# Shaping a minibinder against a transcription elongation factor

The starting design is a helical minibinder of 81 residues, set against a transcription elongation factor from Rhodobacterales, or possibly one domain of it.

Target sequence: MAEIDKEALRRAMLALEKEELDSAREHYAAHLADARLAENEPHESDEMAAARTAADLAHGFDGPIHDHEAKIAALDALDFRPREDVGPGAVVCLGGRWFVVAVATGKFEQDGTTYMGLSLDAPIYRAMEGLTEGETVSFGGRRMRVDAVL

Starting binder: GKSVEEQARDILRLAASGSPSYDELAERLRALAEQPGALEAYAEVIRELSRLPPKDPEHSAEWEIVLEDQLARLEELRRQQ

Computed backbone of the complex, before any changes:
């Protein structure tokens, strides 16, 4: 296997999260724009009502935006330097599957290898936290070997 | 114990719940796969799992491990038949 470039992985994960954040923002911006078209009515009291409506709608859509912002901040802050034990910022091969201990993601490909991000709250991460290469973890009644920690 | 058909329904109920235990789901699938005469029911359960709505993003890794393991196991069992 070619040597894994952990900074390239950080950038790939950031790009994925930024795409999701941009999508969430575009969706909510379009909704807010519709609310602001109502604000173009002639009365000042209507402007106040539309502002309250936009604020209410923003509160209803804050969750996804904040989730992606938090993931981006976490990726930016994590120490991705090489390490020997499973912990934050590690790249781990568990039972032949590659994971990045950072934020939860779906599958993504980087340099011909498929990865998934794991949050620090993920049960599979908690099961392997602190382990080193060669140690094993049980999941679903099976033992999986930590094949590599980078 | 439960019939093969009952086990299959219970697995699908668990997998469709809002907050499934993926460790428990994996264990139940393993038990079904090991049961004599259950190969077709096991295959059908795996097909139905693939059709479920998107899972909570925070547990995507556990879901993928469960599903990929079962697909590989099904393929191996079919080669042994």

The structures here are computed, so read every effect on binding as a prediction rather than a measurement.

Binder helix 4 supplies most of the interface. Its A61, E62, I65 and V66 cover a hydrophobic patch formed by target F99, M116, P123, I124 and F139, while E64, E68 and D69 form salt bridges among target R97, K107 and R142. From helix 2, D23 and A26 meet the target loop at G140.

Each round alters the reference, the best binder so far, and its changes are kept only if the result ranks higher. Residue numbers above 81 always belong to the target.

## Position 62 and the target backbone

What does E62I do in helix 4? Computed binding goes down sharply. The glutamate lies against target P123, I124 and F139 and hydrogen-bonds to the I124 backbone, whereas the variant cannot be placed reliably. Isoleucine's side chain cannot accept that bond, which probably matters despite the hydrophobic surroundings.

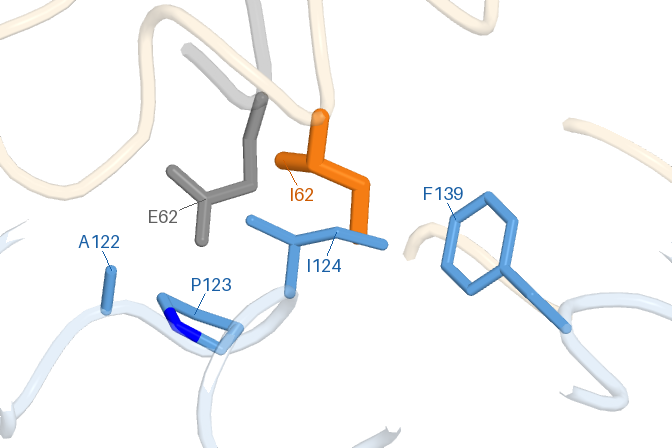
E62I beside target P123, I124 and F139, with the old side chain gray, the new one orange and target residues blue. These views use one predicted model apiece and draw its polar contacts as dashes; some don't hold up in repeat predictions, and the text doesn't count them.

How does E62D, a shorter acid, fare? It ranks higher and becomes the reference. Aspartate keeps the same partners and the backbone bond, perhaps with less flexibility to give up on binding. Elsewhere, binder Y22 gains contact with P123 and V66 leaves F139.

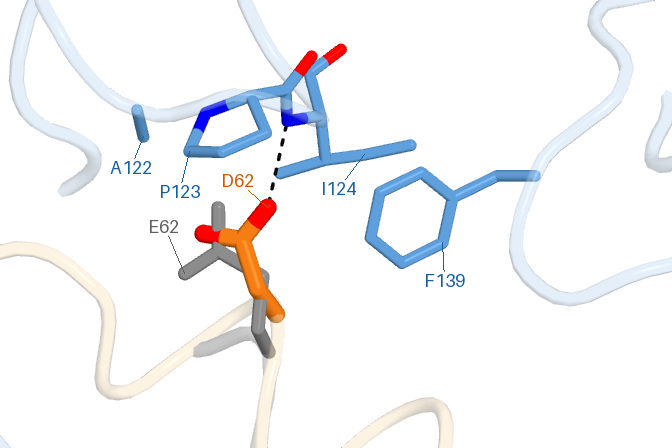
E62D with target A122, P123, I124 and F139.

What follows from D62R? The design is far inferior by the score. The contacts of D62 give way to an uncertain placement, plausibly because arginine is long, positive and unable to replace aspartate as a hydrogen-bond acceptor.

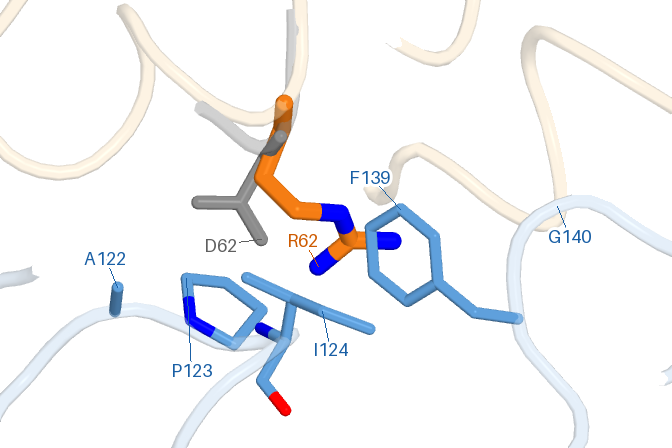
D62R laid onto the earlier design's pose, near target P123, I124 and F139.

## The glycine loop and the basic edge

What if D23N+E68M neutralizes two acids? The pair ranks far lower. In the reference, D23 bonds to the backbone of target G140 and G141, and E68 pairs with R97 and K107. The variant has no dependable binding mode. Methionine cannot form those salt bridges, but either change could be responsible.

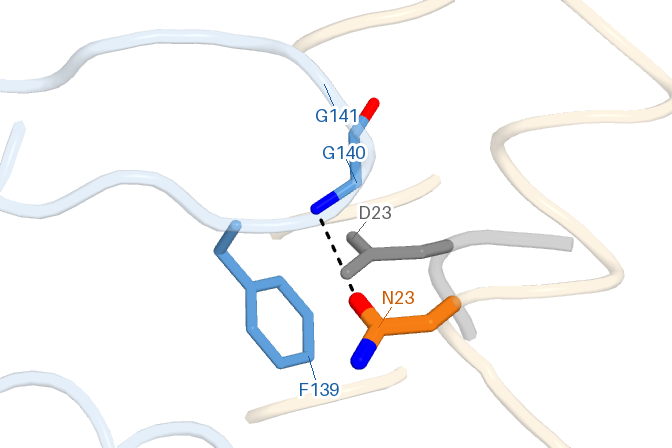
D23N beside target F139, G140 and G141.

Does D69N make a difference? Computed binding stays about level, and D69 remains. Salt bridges to target R97 and R142 become a hydrogen bond to R97, with packing against R142 preserved. A neutral polar group seems sufficient here.

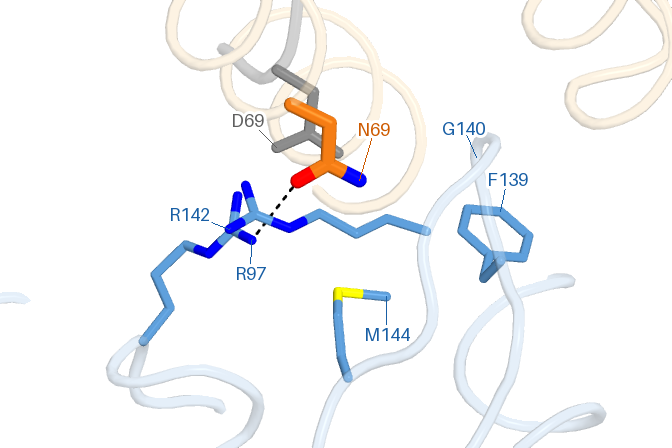
D69N with target R97 and R142.

Where does E27R, a charge reversal in helix 2, leave the design? It is superior by the score, and R27 is carried forward. Neither side chain touches the target steadily, but binder R30 now bonds to the G140 backbone and rests against G141. The benefit may be indirect, with R30 freed from attraction to E27 one helical turn away.

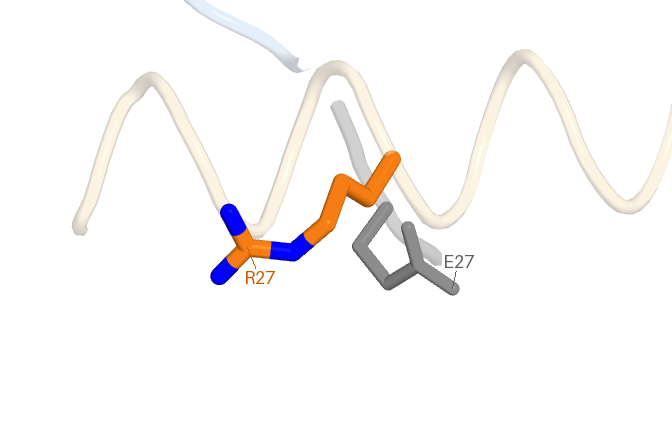
E27R, with no target residue close enough to be drawn.

## Around target F139

What happens with Y22I? Computed binding goes down steeply. Tyrosine spans target P123 and F139 from helix 2, while isoleucine reaches only F139. Binder A61 gains M116, but E58 and S60 lose their contacts with S119 and T105. The ring's reach may help seat the whole binder.

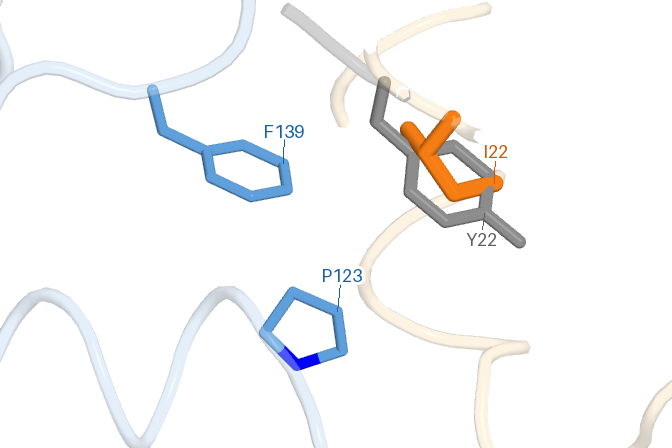
Y22I next to target P123 and F139.

How do the smaller side chains of D62S+I65V compare? They rank lower. Serine retains the I124 backbone bond but stops packing against that residue, and valine gives up target F99 and F139 while picking up R97. Binder R30 also leaves the glycine loop. Thinner packing is a likely cause, though the two effects cannot be separated.

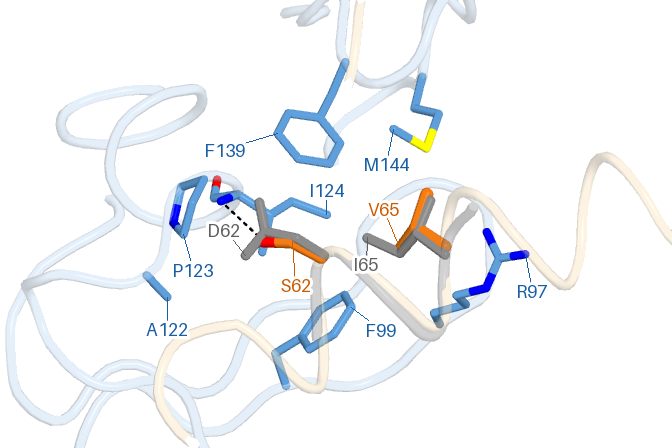
D62S+I65V among target R97, F99, I124, F139 and M144.

And an aromatic ring, through D23Y? This is far inferior by the score. Aspartate fits against F139 and G140 and bonds to the G140 backbone, while the tyrosine variant finds no convincing position. The ring is probably too bulky for so close an approach.

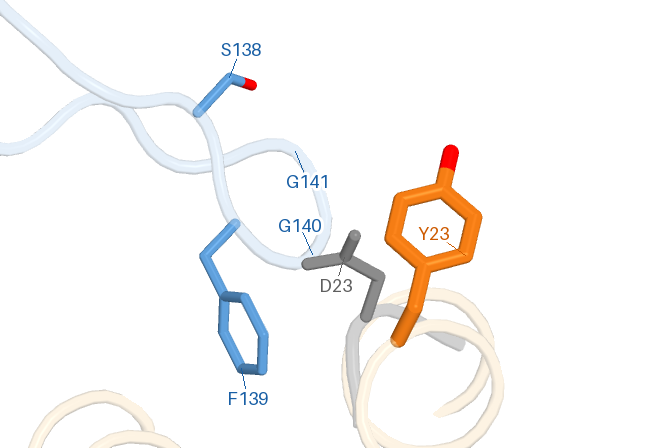
D23Y by target S138, F139, G140 and G141.

## Helix 4 and the target's positive charges

What is the effect of E68I? The design ranks far lower. E68 forms salt bridges with both R97 and K107, and with isoleucine the modeled complex becomes uncertain. This single change suggests that the acid is an anchor, and that its removal could explain the D23N+E68M result.

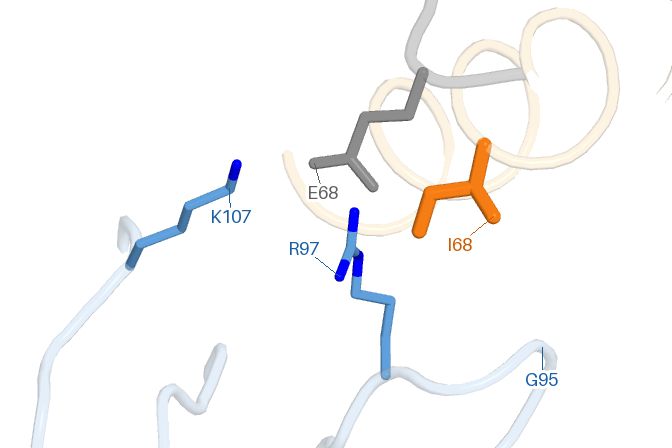
E68I near target R97 and K107.

How about R73D, farther along the helix? The ranking hardly moves, so R73 stays. Arginine has no steady partner, whereas aspartate forms a salt bridge with target R142. Binder R30 also ends up near R142, and that repulsion may offset the new attraction.

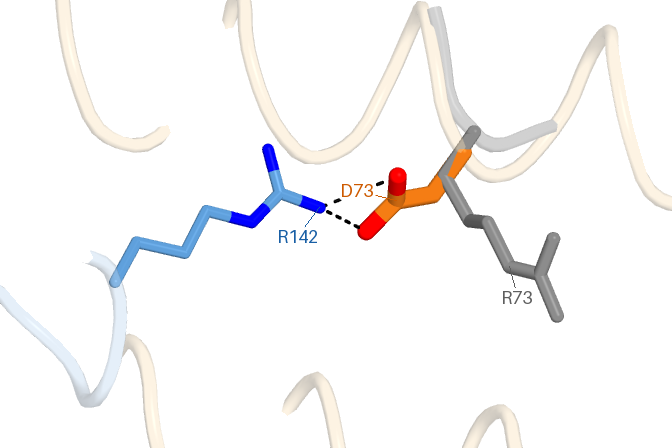
R73D with target R142.

## Helix 2 against target G140

Does removing a methyl group with A26G matter? The two designs are about equal by the score, and alanine is retained. A26 rests on G140, which glycine only grazes. The R30 backbone bond and I65's contact with F139 also go, so the contacts do not explain the even result.

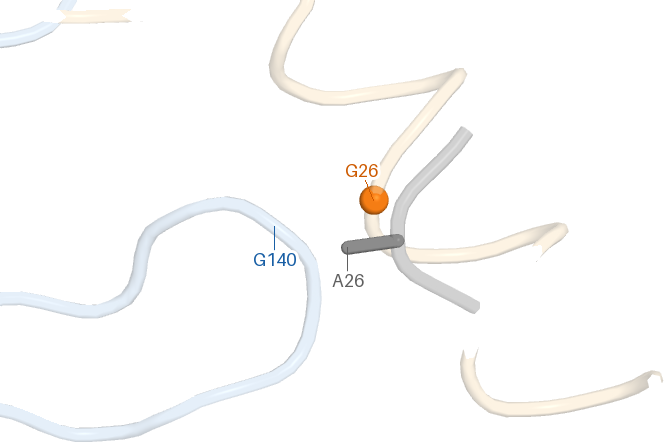
A26G opposite target G140.

What comes of lengthening an acid with D23E? Computed binding goes down. Glutamate preserves the packing on F139 and G140 and the backbone bond, but its neighbors shift: binder Y22 loses F139, and R30 trades G141 for R142. The extra methylene may push helix 2 out of its preferred position.

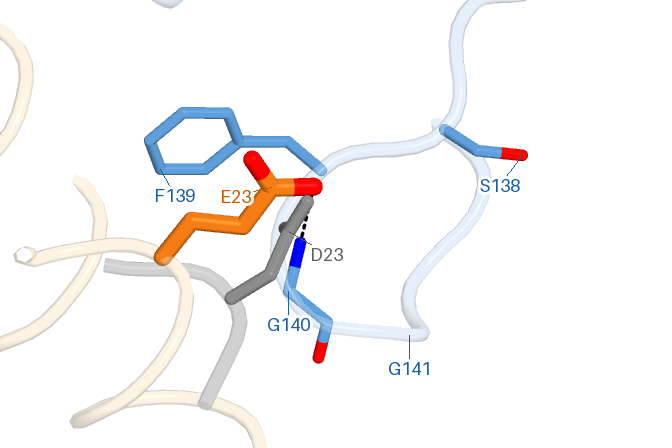
D23E alongside target F139, G140 and G141.

## Helix 4 and the loop leading into it

How does Y22M+S60I perform? It ranks far lower. Methionine keeps F139 but misses P123, and position 60 exchanges a hydrogen bond to the T105 backbone for packing against M116. The resemblance to Y22I casts suspicion on the missing tyrosine, although S60I is not tested alone.

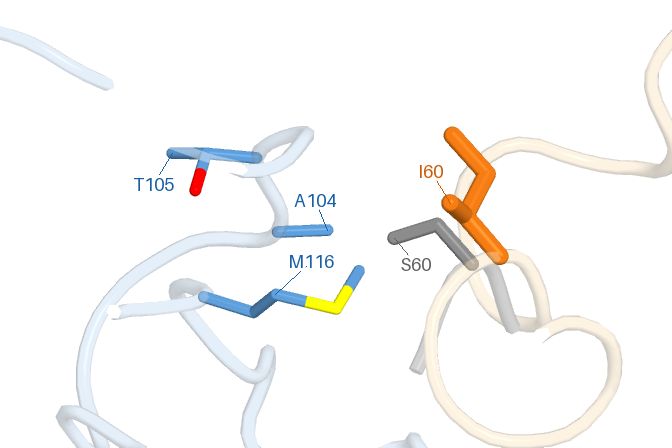
S60I with target A104, T105 and M116.

What do two leucines, E58L+V66L, bring? Computed binding goes down a long way. Loop residue E58 hydrogen-bonds to target S119 while lying near the like-charged D121, whereas L58 lies against D121 and A122. L66 only brushes F139, where valine makes fuller contact. Either a greasy group against an acid or a poorer fit at F139 could be costly.

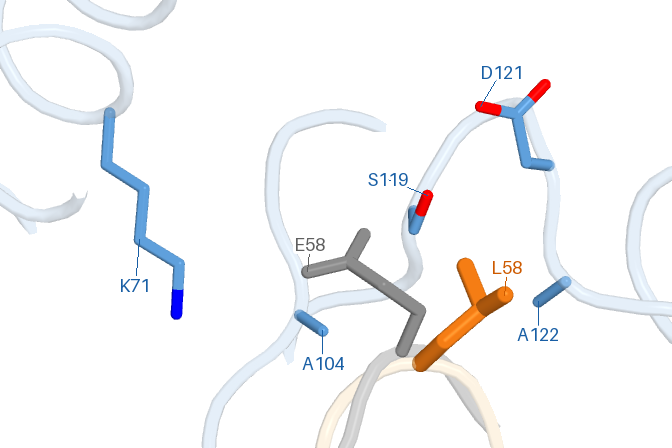
E58L near target S119, D121 and A122.

Where does A61Q+D69T land? It is far inferior by the score. A61 sits on target F99 and D69 pairs with R97 and R142, but the variant yields no trustworthy arrangement. Glutamine may crowd the hydrophobic patch. The tolerance for D69N does not clear threonine, which has a different shape.

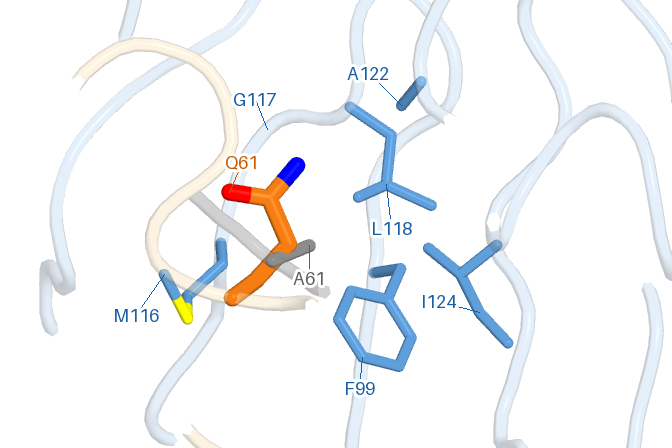
A61Q among target F99, M116, L118 and I124.

What about E58A+S60L? This pair ranks higher and becomes the reference. Alanine gives up the S119 bond and only skims the target, but it removes a negative charge beside D121. Leucine replaces the T105 backbone bond with packing on M116. Less repulsion, added hydrophobic contact or both may outweigh the losses, which include binder E64's salt bridge to K107.

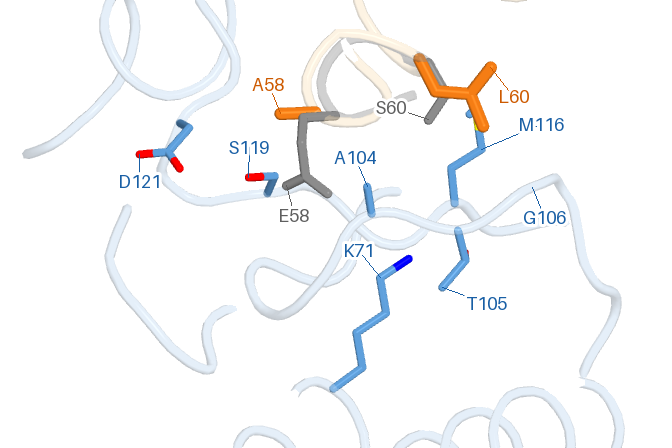
E58A+S60L with target T105, M116, S119 and D121.

How does the design respond to R30K+I65A? Computed binding goes down greatly. Lysine loses arginine's bond to the G140 backbone and finds no lasting partner. I65 contacts R97, F99, F139 and M144, whereas alanine scarcely reaches the surface, and V66 loses F139 too. A hollow in the interface is a plausible cause, but R30K may contribute.

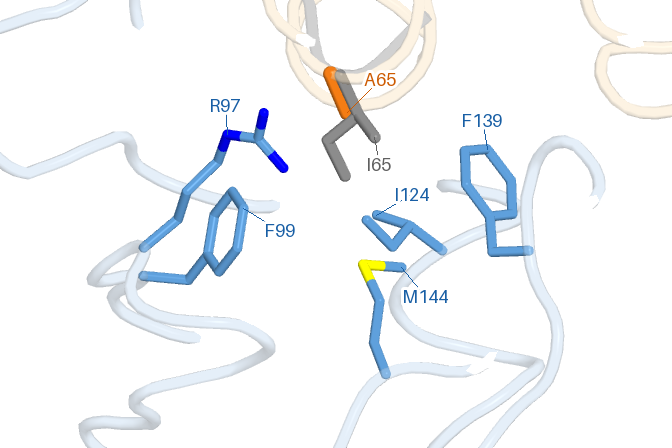
I65A facing target R97, F99, I124, F139 and M144.

## The interface as a whole

The best design carries E27R+E58A+S60L+E62D. It ranks far higher than the start, and its interface is predicted with confidence.

Final binder: GKSVEEQARDILRLAASGSPSYDELARRLRALAEQPGALEAYAEVIRELSRLPPKDPAHLADWEIVLEDQLARLEELRRQQ

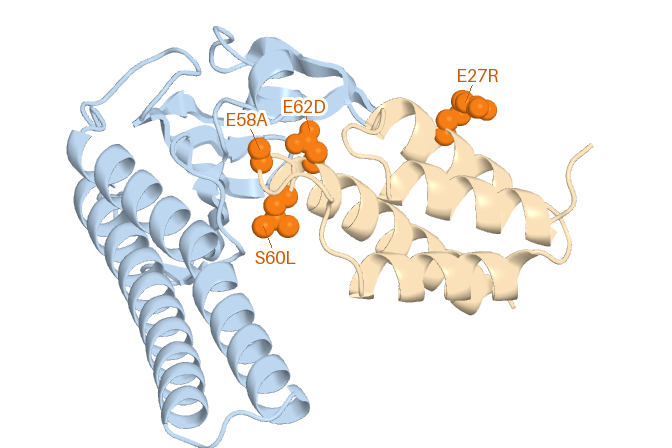
The final complex, with the target pale blue, the binder pale orange and side chains that differ from the start as orange spheres.

The predictions favor short acids where the target offers its backbone: binder D62 at I124 and D23 at G140. Glutamate ranks lower at both sites, and the bulky or hydrophobic replacements tried rank far lower. They also favor an acid at 68, paired with target R97 and K107, while position 69 tolerates a neutral amide.

Over the hydrophobic patch, the preferred binder has Y22 spanning P123 and F139. Evidence from paired changes, which is less certain, supports a small A61, a full-sized I65, valine at 66, and A58 together with L60. Arginine at 27 appears to help from outside the interface, by letting R30 reach the glycine loop.

The modeled results argue against making the anchoring acids hydrophobic, replacing the ring at 22 with an aliphatic chain, or shrinking the side chains that cover target F139.